# Side-chain swaps in a nanobody against a helical fungal protein

The starting design is a nanobody that lies against the helices of D67c9873-148d-4e96-a617-e37e28981b5f-CDS, a Sordariomyceta protein whose sequence here may be just one domain. All structures and effects on binding below come from computer prediction, not from laboratory experiments.

Target sequence: MSNKITNARIAELQRLMDRKDELRTTIQEKQDAMQRIVDTMNEEAQTLTSSSAKAVMAARGKVSSTLSYQDEVDSYEIAIARLEELYAEVEAELKGLQELMEPQDST

Starting nanobody: QVQLQESGGGLVQAGGSLRLSCAASGSVSGPRGSGWYRQAPGKQREFVAISGIIFTLYAGSVKGRFTISRDNAKNTVYLQMNSLEPEDTAVYYCNVVEDEQRYWGQGTQVTVSA

In silico complex, binder last:
């Protein structure tokens, strides 16, 4: 009974740690993509004049050529926020399980 | 839904510092992604910084000078702006994402004089 419960808690701990790592990796990939967009926005704001900037923004597909980078950043921010919500849920489960597995005696 | 209250803007000399605050209230249920953008007259809105639970991102033009931080107990995000330059003059907007909805503040003016 006790060893079976302990083994089940160890397996669940490993599952939660793996899930947390998967979420962190996915968040990092999206953060890296968003960073590239922000760097492009800053570079274009400093180096491009009106016609070149308009051509680049139009080539990316348009609703508004001056706002297309912002729409991409907004989409990444929303996606990352959802992933971080899932990450926080896993983190809370992990900490709760770790507390159950710690010694309960204190002096 | 979510309401954002910005504060801390004003007039400052080049080289000075300001700290912006953005307090979230209403239907806020926990830590969320929060960010700062800015817009100078006649220019495109520019990303400044974002803070989430496990990441922080800065625009290259402010990295090393600006620091975003969070107080989740107060549902508040801060932007510490050091070594301010006239080019930092803009209206600064905060935003948060809550339940996959983006909310924006009304903005606070930062003016950096030479």
């Amino acid at each position: 009974m006790s060893n079976k419960i302990t083994n089940a808690r160890i397996a669940e701990l490993q599952r939660l740690m793996d899930r947390k790592d998967e979420l962190r990796t996915t968040i990092q990939e999206k953060q890296d993509a968003m960073q590239r967009i922000v760097d492009t926005m800053n570079e274009e704001a400093q180096t491009l004049t009106s016609s070149s900037a308009k051509a680049v923004m139009a080539a990316r597909g348009k609703v508004s050529s001056t706002l297309s980078y912002q729409d991409e950043v907004d989409s990444y921010e929303i996606a990352i926020a959802r992933l971080e919500e899932l990450y926080a849920e896993v983190e809370a489960e992990l900490k709760g399980l770790q507390e159950l597995m710690e010694p309960q005696d204190s002096t | 839904q979510v309401q954002l209250q910005e504060s801390g803007g004003g007039l400052v000399q080049a080289g000075g510092s300001l700290r912006l605050s953005c307090a979230a209230s209403g239907s806020v249920s926990g830590p969320r992604g929060s960010g700062w953008y800015r817009q100078a007259p006649g220019k495109q809105r520019e990303f400044v910084a974002i803070s989430g639970i496990i990441f922080t991102l800065y625009a290259g033009s402010v990295k090393g000078r600006f620091t975003i931080s969070r107080d989740n107990a107060k549902n508040t995000v801060y932007l510490q702006m050091n070594s301010l330059e006239p080019e930092d003059t803009a209206v600064y907007y905060c935003n948060v994402v809550e339940d996959e909805q983006r909310y924006w503040g009304q903005g606070t003016q930062v003016t950096v004089s030479a």

Residues are numbered sequentially along each chain, without an antibody numbering scheme. The binder's CDR2 loop spans the target's Arg24 to Gln35 stretch and the helix bearing Glu84. Its framework residues Tyr37 and Phe47 meet the target's Gln70, Glu77 and Val38, while CDR1 and CDR3 reach the target between Asp74 and Glu85.

Each round makes a swap in the parent, the best design so far, and compares the two.

## Round 1: Ala59 to Tyr

The binder's Ala59, in CDR2, only grazes the target's Val38 and Asn42. What does a large aromatic side chain do here?

Prediction: The variant ranks worse, and the parent stays. The complex cannot be modelled reliably, so the cause is uncertain, but the ring may be too bulky.

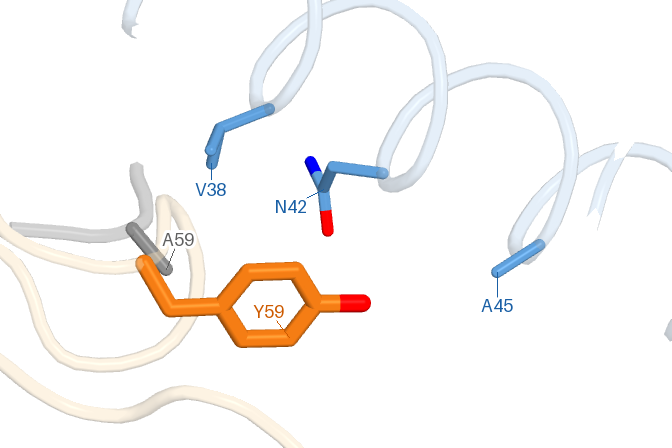
Ala59 to Tyr near Val38, Asn42 and Ala45, with the old side chain gray, the new one orange and target residues blue. Each close-up shows one of several predicted models, with close polar atoms joined by dashes; only those that persist from model to model count as bonds in the text.

## Round 2: Ile54 to Val

In CDR2, Ile54 rests against the target's Arg24, Ile27 and Tyr87, and its backbone hydrogen-bonds to Glu84. How does a shorter side chain fare?

Prediction: The swap is predicted to be harmless, but it is not kept. Valine holds the backbone bond and touches Glu84 while losing the other contacts. Like isoleucine, it branches at the beta carbon, which may preserve the loop's shape.

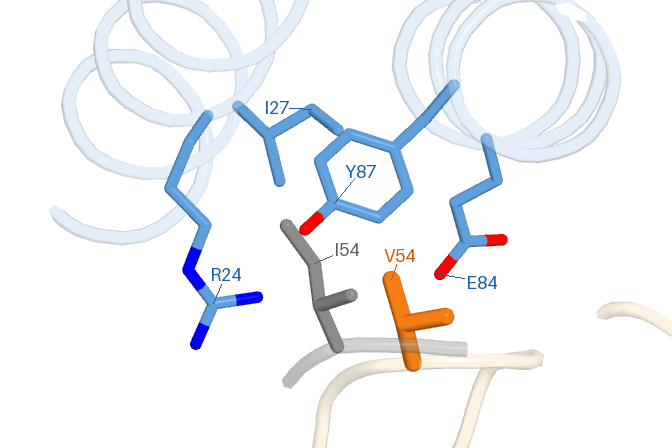
Ile54 to Val, with the target's Arg24, Ile27, Glu84 and Tyr87.

## Round 3: Phe55 to Gly

The CDR2 ring of Phe55 lies against the target's Gln31, Ile80 and Glu84. What happens when the side chain is removed?

Prediction: Predicted affinity is about unchanged, and the parent stands. Glycine merely brushes Gln31 and Glu84. The contacts do not explain why losing so much surface costs so little.

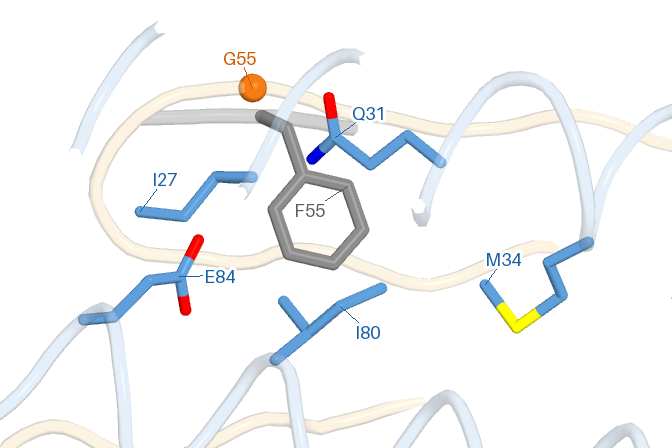
Phe55 to Gly, with the target's Gln31, Met34, Ile80 and Glu84.

## Round 4: Arg102 to Met

Arg102, in CDR3, forms salt bridges with the target's Asp74 and Glu77 and hydrogen-bonds to the Asp74 backbone. How does a long, uncharged side chain compare?

Prediction: The swap is predicted to weaken binding and is dropped. No dependable binding arrangement emerges, probably because methionine cannot pair with the acidic side chains.

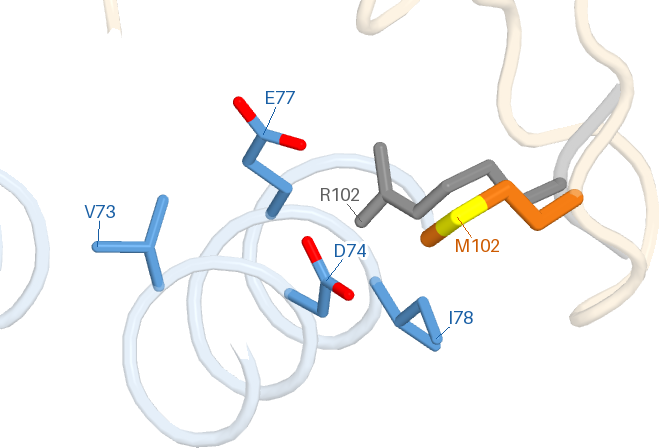
Arg102 to Met, laid onto the parent's pose near the target's Asp74 and Glu77.

## Round 5: Leu57 to Arg

Leu57 of CDR2 nestles against the target's Met34 and Gln35. What follows from placing a charge here?

Prediction: Predicted affinity decreases, so leucine stays. The model cannot place this variant with confidence. A charged group plausibly suits the greasy Met34 less well than leucine does.

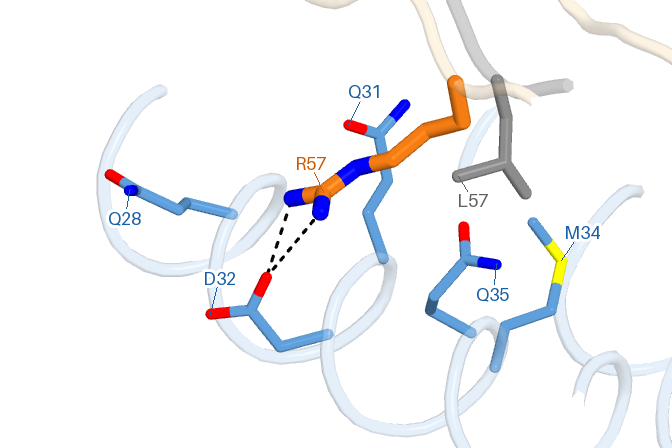
Leu57 to Arg, with the target's Gln31, Asp32, Met34 and Gln35.

## Round 6: Ile54 to Met

Ile54 sits among the target's Arg24, Ile27 and Tyr87, with its backbone bonded to Glu84. What does an unbranched, flexible side chain do?

Prediction: This swap is predicted to be harmful and is discarded. Methionine touches only Ile27, and the backbone bond disappears. The binder gains backbone bonds at Gly60 and Asp99, but its Tyr37 loses the hydrogen bond to the target's Gln70. Without beta branching, the loop may sit differently.

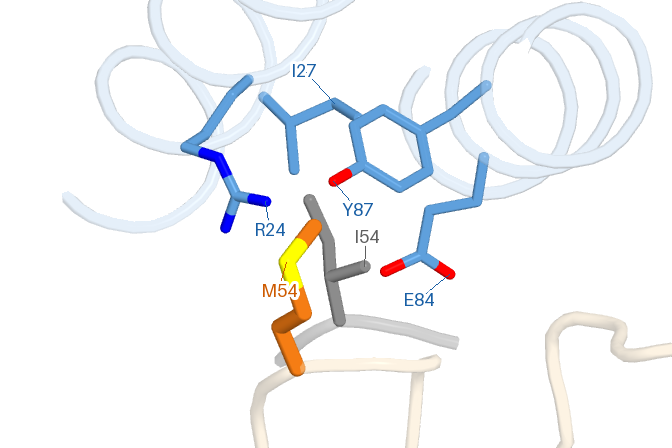
Ile54 to Met, with the target's Arg24, Ile27, Glu84 and Tyr87.

## Round 7: Tyr58 to Asn

Tyr58, in CDR2, has only glancing contact with the target's Gln35. How does a small polar residue fare?

Prediction: The variant ranks about level with the parent, which is retained. Asn58 makes a backbone hydrogen bond to Gln35, and the tyrosine ring appears to contribute little.

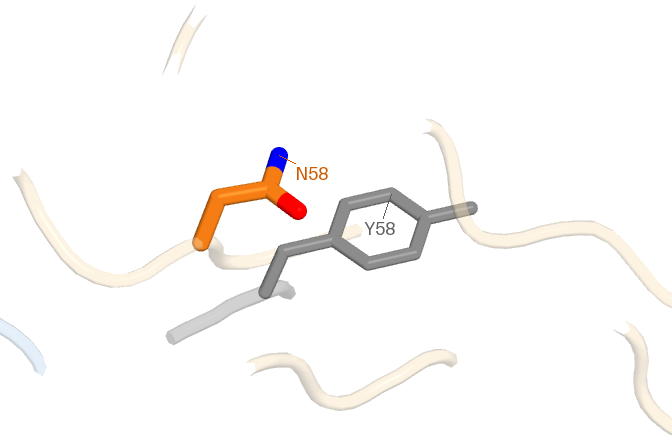
Tyr58 to Asn, with no target residue close enough to be drawn.

## Round 8: Ile53 to Leu

Ile53 of CDR2 leans on the target's Glu84 and hydrogen-bonds to it through the backbone. What comes of moving the side chain's branch point?

Prediction: Predicted affinity increases, and the Leu53 design becomes the parent. Leucine keeps the same contacts, while the binder shifts and its Tyr37 loses a hydrogen bond to the target's Glu77. The contacts leave the gain unexplained, though leucine's shape may seat the loop better.

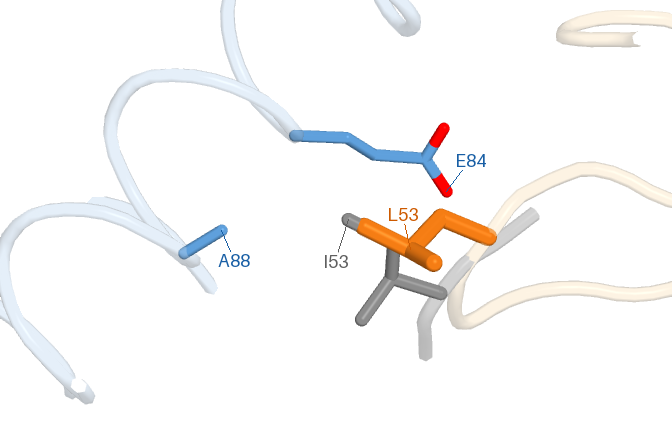
Ile53 to Leu, with the target's Glu84 and Ala88.

## Round 9: Ile54 to Leu

In the new parent, Ile54 touches the target's Arg24, Ile27, Glu84 and Tyr87 and retains its backbone bond to Glu84. How does the same swap play out at this neighboring position?

Prediction: It ranks worse, and Ile54 remains. Leucine keeps only the Ile27 contact and the backbone bond. The binder moves, its Tyr37 trades the target's Gln70 for Asp74, and its Asp99 approaches the like-charged Glu85. With valine tolerated and methionine not, beta branching seems to be what position 54 needs.

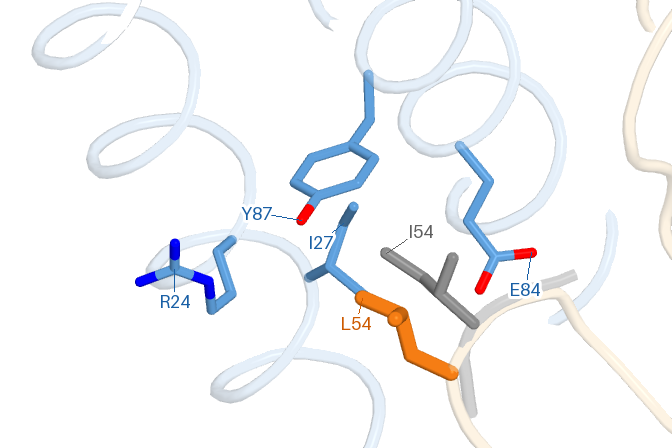
Ile54 to Leu, with the target's Arg24, Ile27, Glu84 and Tyr87.

## Round 10: Arg102 to Gly

The parent's Arg102 lies against the target's Asp74 and forms salt bridges with it and Glu77. What is the effect of having no side chain here?

Prediction: Predicted affinity decreases sharply, and the swap is rejected. No trustworthy complex is found. As with methionine, the missing positive charge is the likely cause.

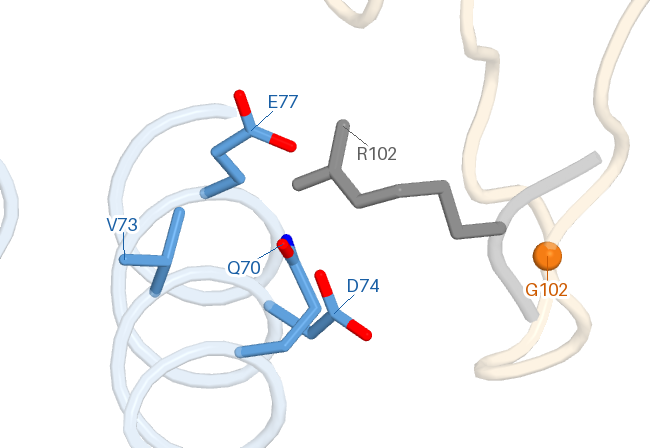
Arg102 to Gly, laid onto the parent's pose near the target's Asp74 and Glu77.

## Round 11: Arg102 to Gln

Arg102 still pairs with the target's Asp74 and Glu77. How does a neutral hydrogen-bond donor compare?

Prediction: Glutamine ranks far worse, leaving the parent in place. The binder's position is again uncertain. Polarity alone apparently cannot replace a charge beside these carboxylates.

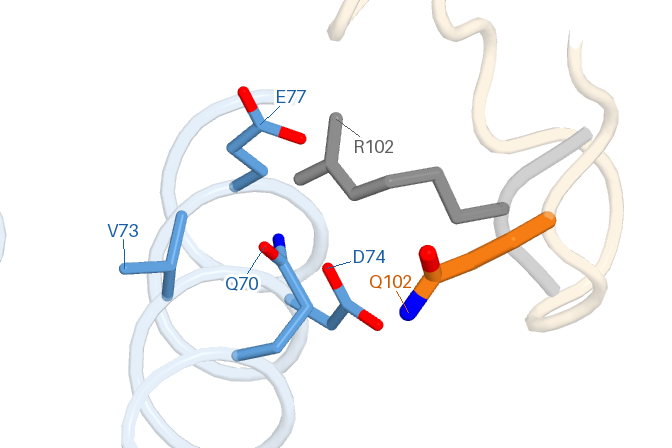
Arg102 to Gln, laid onto the parent's pose near the target's Asp74 and Glu77.

## Round 12: Arg32 to Pro

In CDR1, Arg32 touches the target's Ala81 and forms a salt bridge with Glu85. What does a rigid, uncharged residue do to this loop?

Prediction: Proline is predicted to weaken binding and is not kept. It only skims Ala81 and Glu84, the binder shifts, and its Glu100 loses a salt bridge to the target's Arg82. Lost charge pairing or a constrained backbone could be responsible.

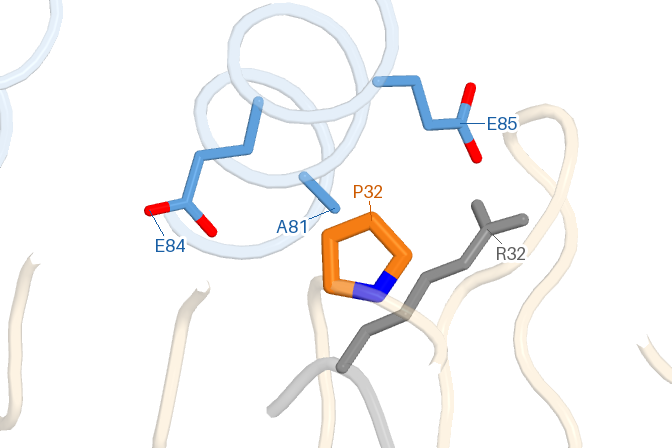
Arg32 to Pro, with the target's Ala81, Glu84 and Glu85.

## Round 13: Gly33 to Leu

Gly33, also in CDR1, scarcely reaches the target's Glu77. What happens when a hydrophobic side chain is added?

Prediction: The swap is predicted to be helpful, and Leu33 joins Leu53 in the parent. Leucine settles against Glu77, Ile80 and Ala81, probably covering nonpolar surface that glycine leaves open. As the binder shifts, its Tyr37 regains the hydrogen bond to Glu77, Pro31 meets the target's Ala88 and Phe47 reaches Met34, although Ile54 loses some contact with Glu84.

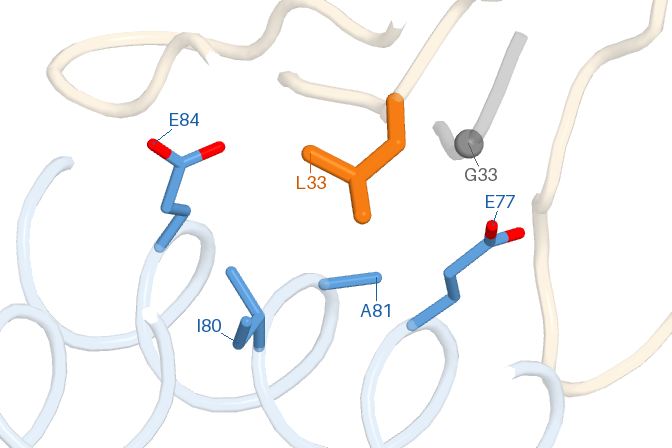
Gly33 to Leu, with the target's Glu77, Ile80, Ala81 and Glu84.

## Round 14: Arg102 to Lys

In this parent, Arg102 maintains its salt bridges to the target's Asp74 and Glu77. How does a different positive side chain fare?

Prediction: Lysine is predicted to strengthen binding and is carried forward. It preserves the salt bridges and also lies snugly against Asp74. Every neutral replacement tried ranks worse, so charge seems the main requirement, with the slimmer lysine perhaps fitting better.

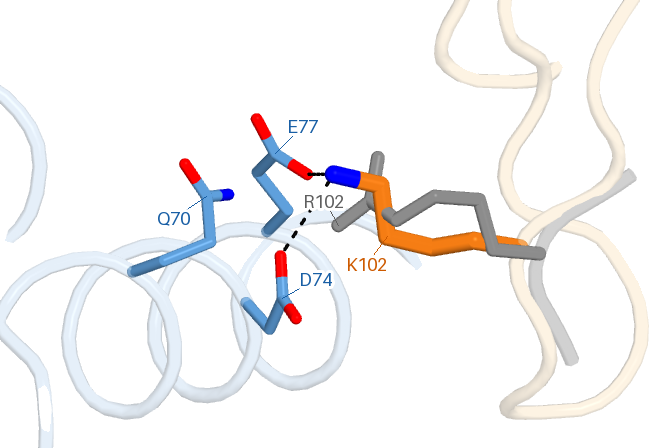
Arg102 to Lys, with the target's Gln70, Asp74 and Glu77.

## Round 15: Gly52 to His

Gly52 of CDR2 makes only faint contact with the target's Glu84. What does a polar ring do in this spot?

Prediction: The variant ranks worse and is set aside. Histidine hydrogen-bonds to Gln31 and Glu84 and touches Ile80, and the binder's framework gains contacts. However, its Phe47, Leu53 and Ile54 lose the target's Met34, Tyr87 and Arg24, respectively. The ring may displace packing that is worth more than it adds.

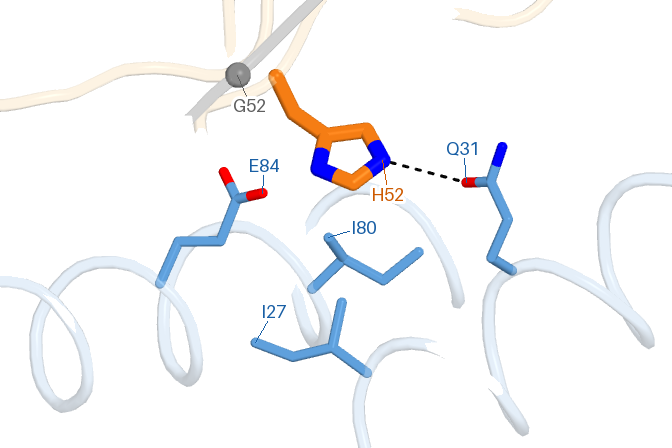
Gly52 to His, with the target's Ile27, Gln31, Ile80 and Glu84.

## Round 16: Ala59 to His

Ala59 now sits at the fringe of the target's Val38, Asp39 and Asn42. How does histidine compare?

Prediction: Predicted affinity decreases, and alanine is retained. Histidine presses against Asn42 and hydrogen-bonds to it, but the binder's Tyr37 loses packing with Gln70 and its Phe55 with Met34. Together with the tyrosine result, this suggests that a ring here disturbs the wider fit.

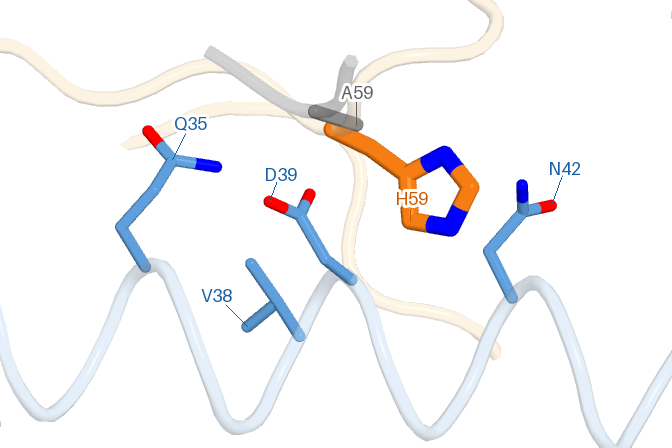
Ala59 to His, with the target's Gln35, Val38, Asp39 and Asn42.

## The best design

The best design carries Gly33 to Leu, Ile53 to Leu and Arg102 to Lys. It ranks far better than the start, although its predicted interface is only moderately confident.

Final nanobody: QVQLQESGGGLVQAGGSLRLSCAASGSVSGPRLSGWYRQAPGKQREFVAISGLIFTLYAGSVKGRFTISRDNAKNTVYLQMNSLEPEDTAVYYCNVVEDEQKYWGQGTQVTVSA

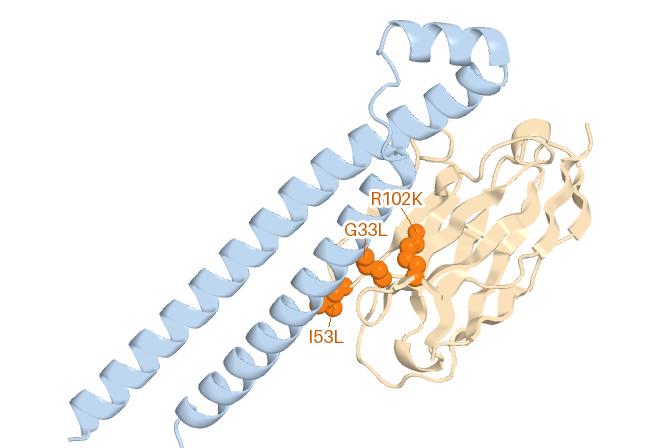
The whole final complex, with the target pale blue, the binder pale orange and the side chains that differ from the start as orange spheres.

## What this target wants

The predictions favor a positive charge at binder position 102, preferably lysine, facing the target's Asp74 and Glu77. They also favor leucine at position 33, covering Ile80 and Ala81.

In CDR2, they favor leucine at 53 and a beta-branched residue at 54, with the loop's backbone bonded to the target's Glu84, and Leu57 over arginine beside Met34. The large side chains at 55 and 58 each seem dispensable in the starting design. The binder's Tyr37 and Phe47 also contact the target, but no swap tests them.

The predictions argue against neutral residues at 102, methionine or leucine at 54, proline at 32, and rings in place of the small residues at 52 and 59. A new hydrogen bond is no guarantee of a predicted gain when packing elsewhere is lost.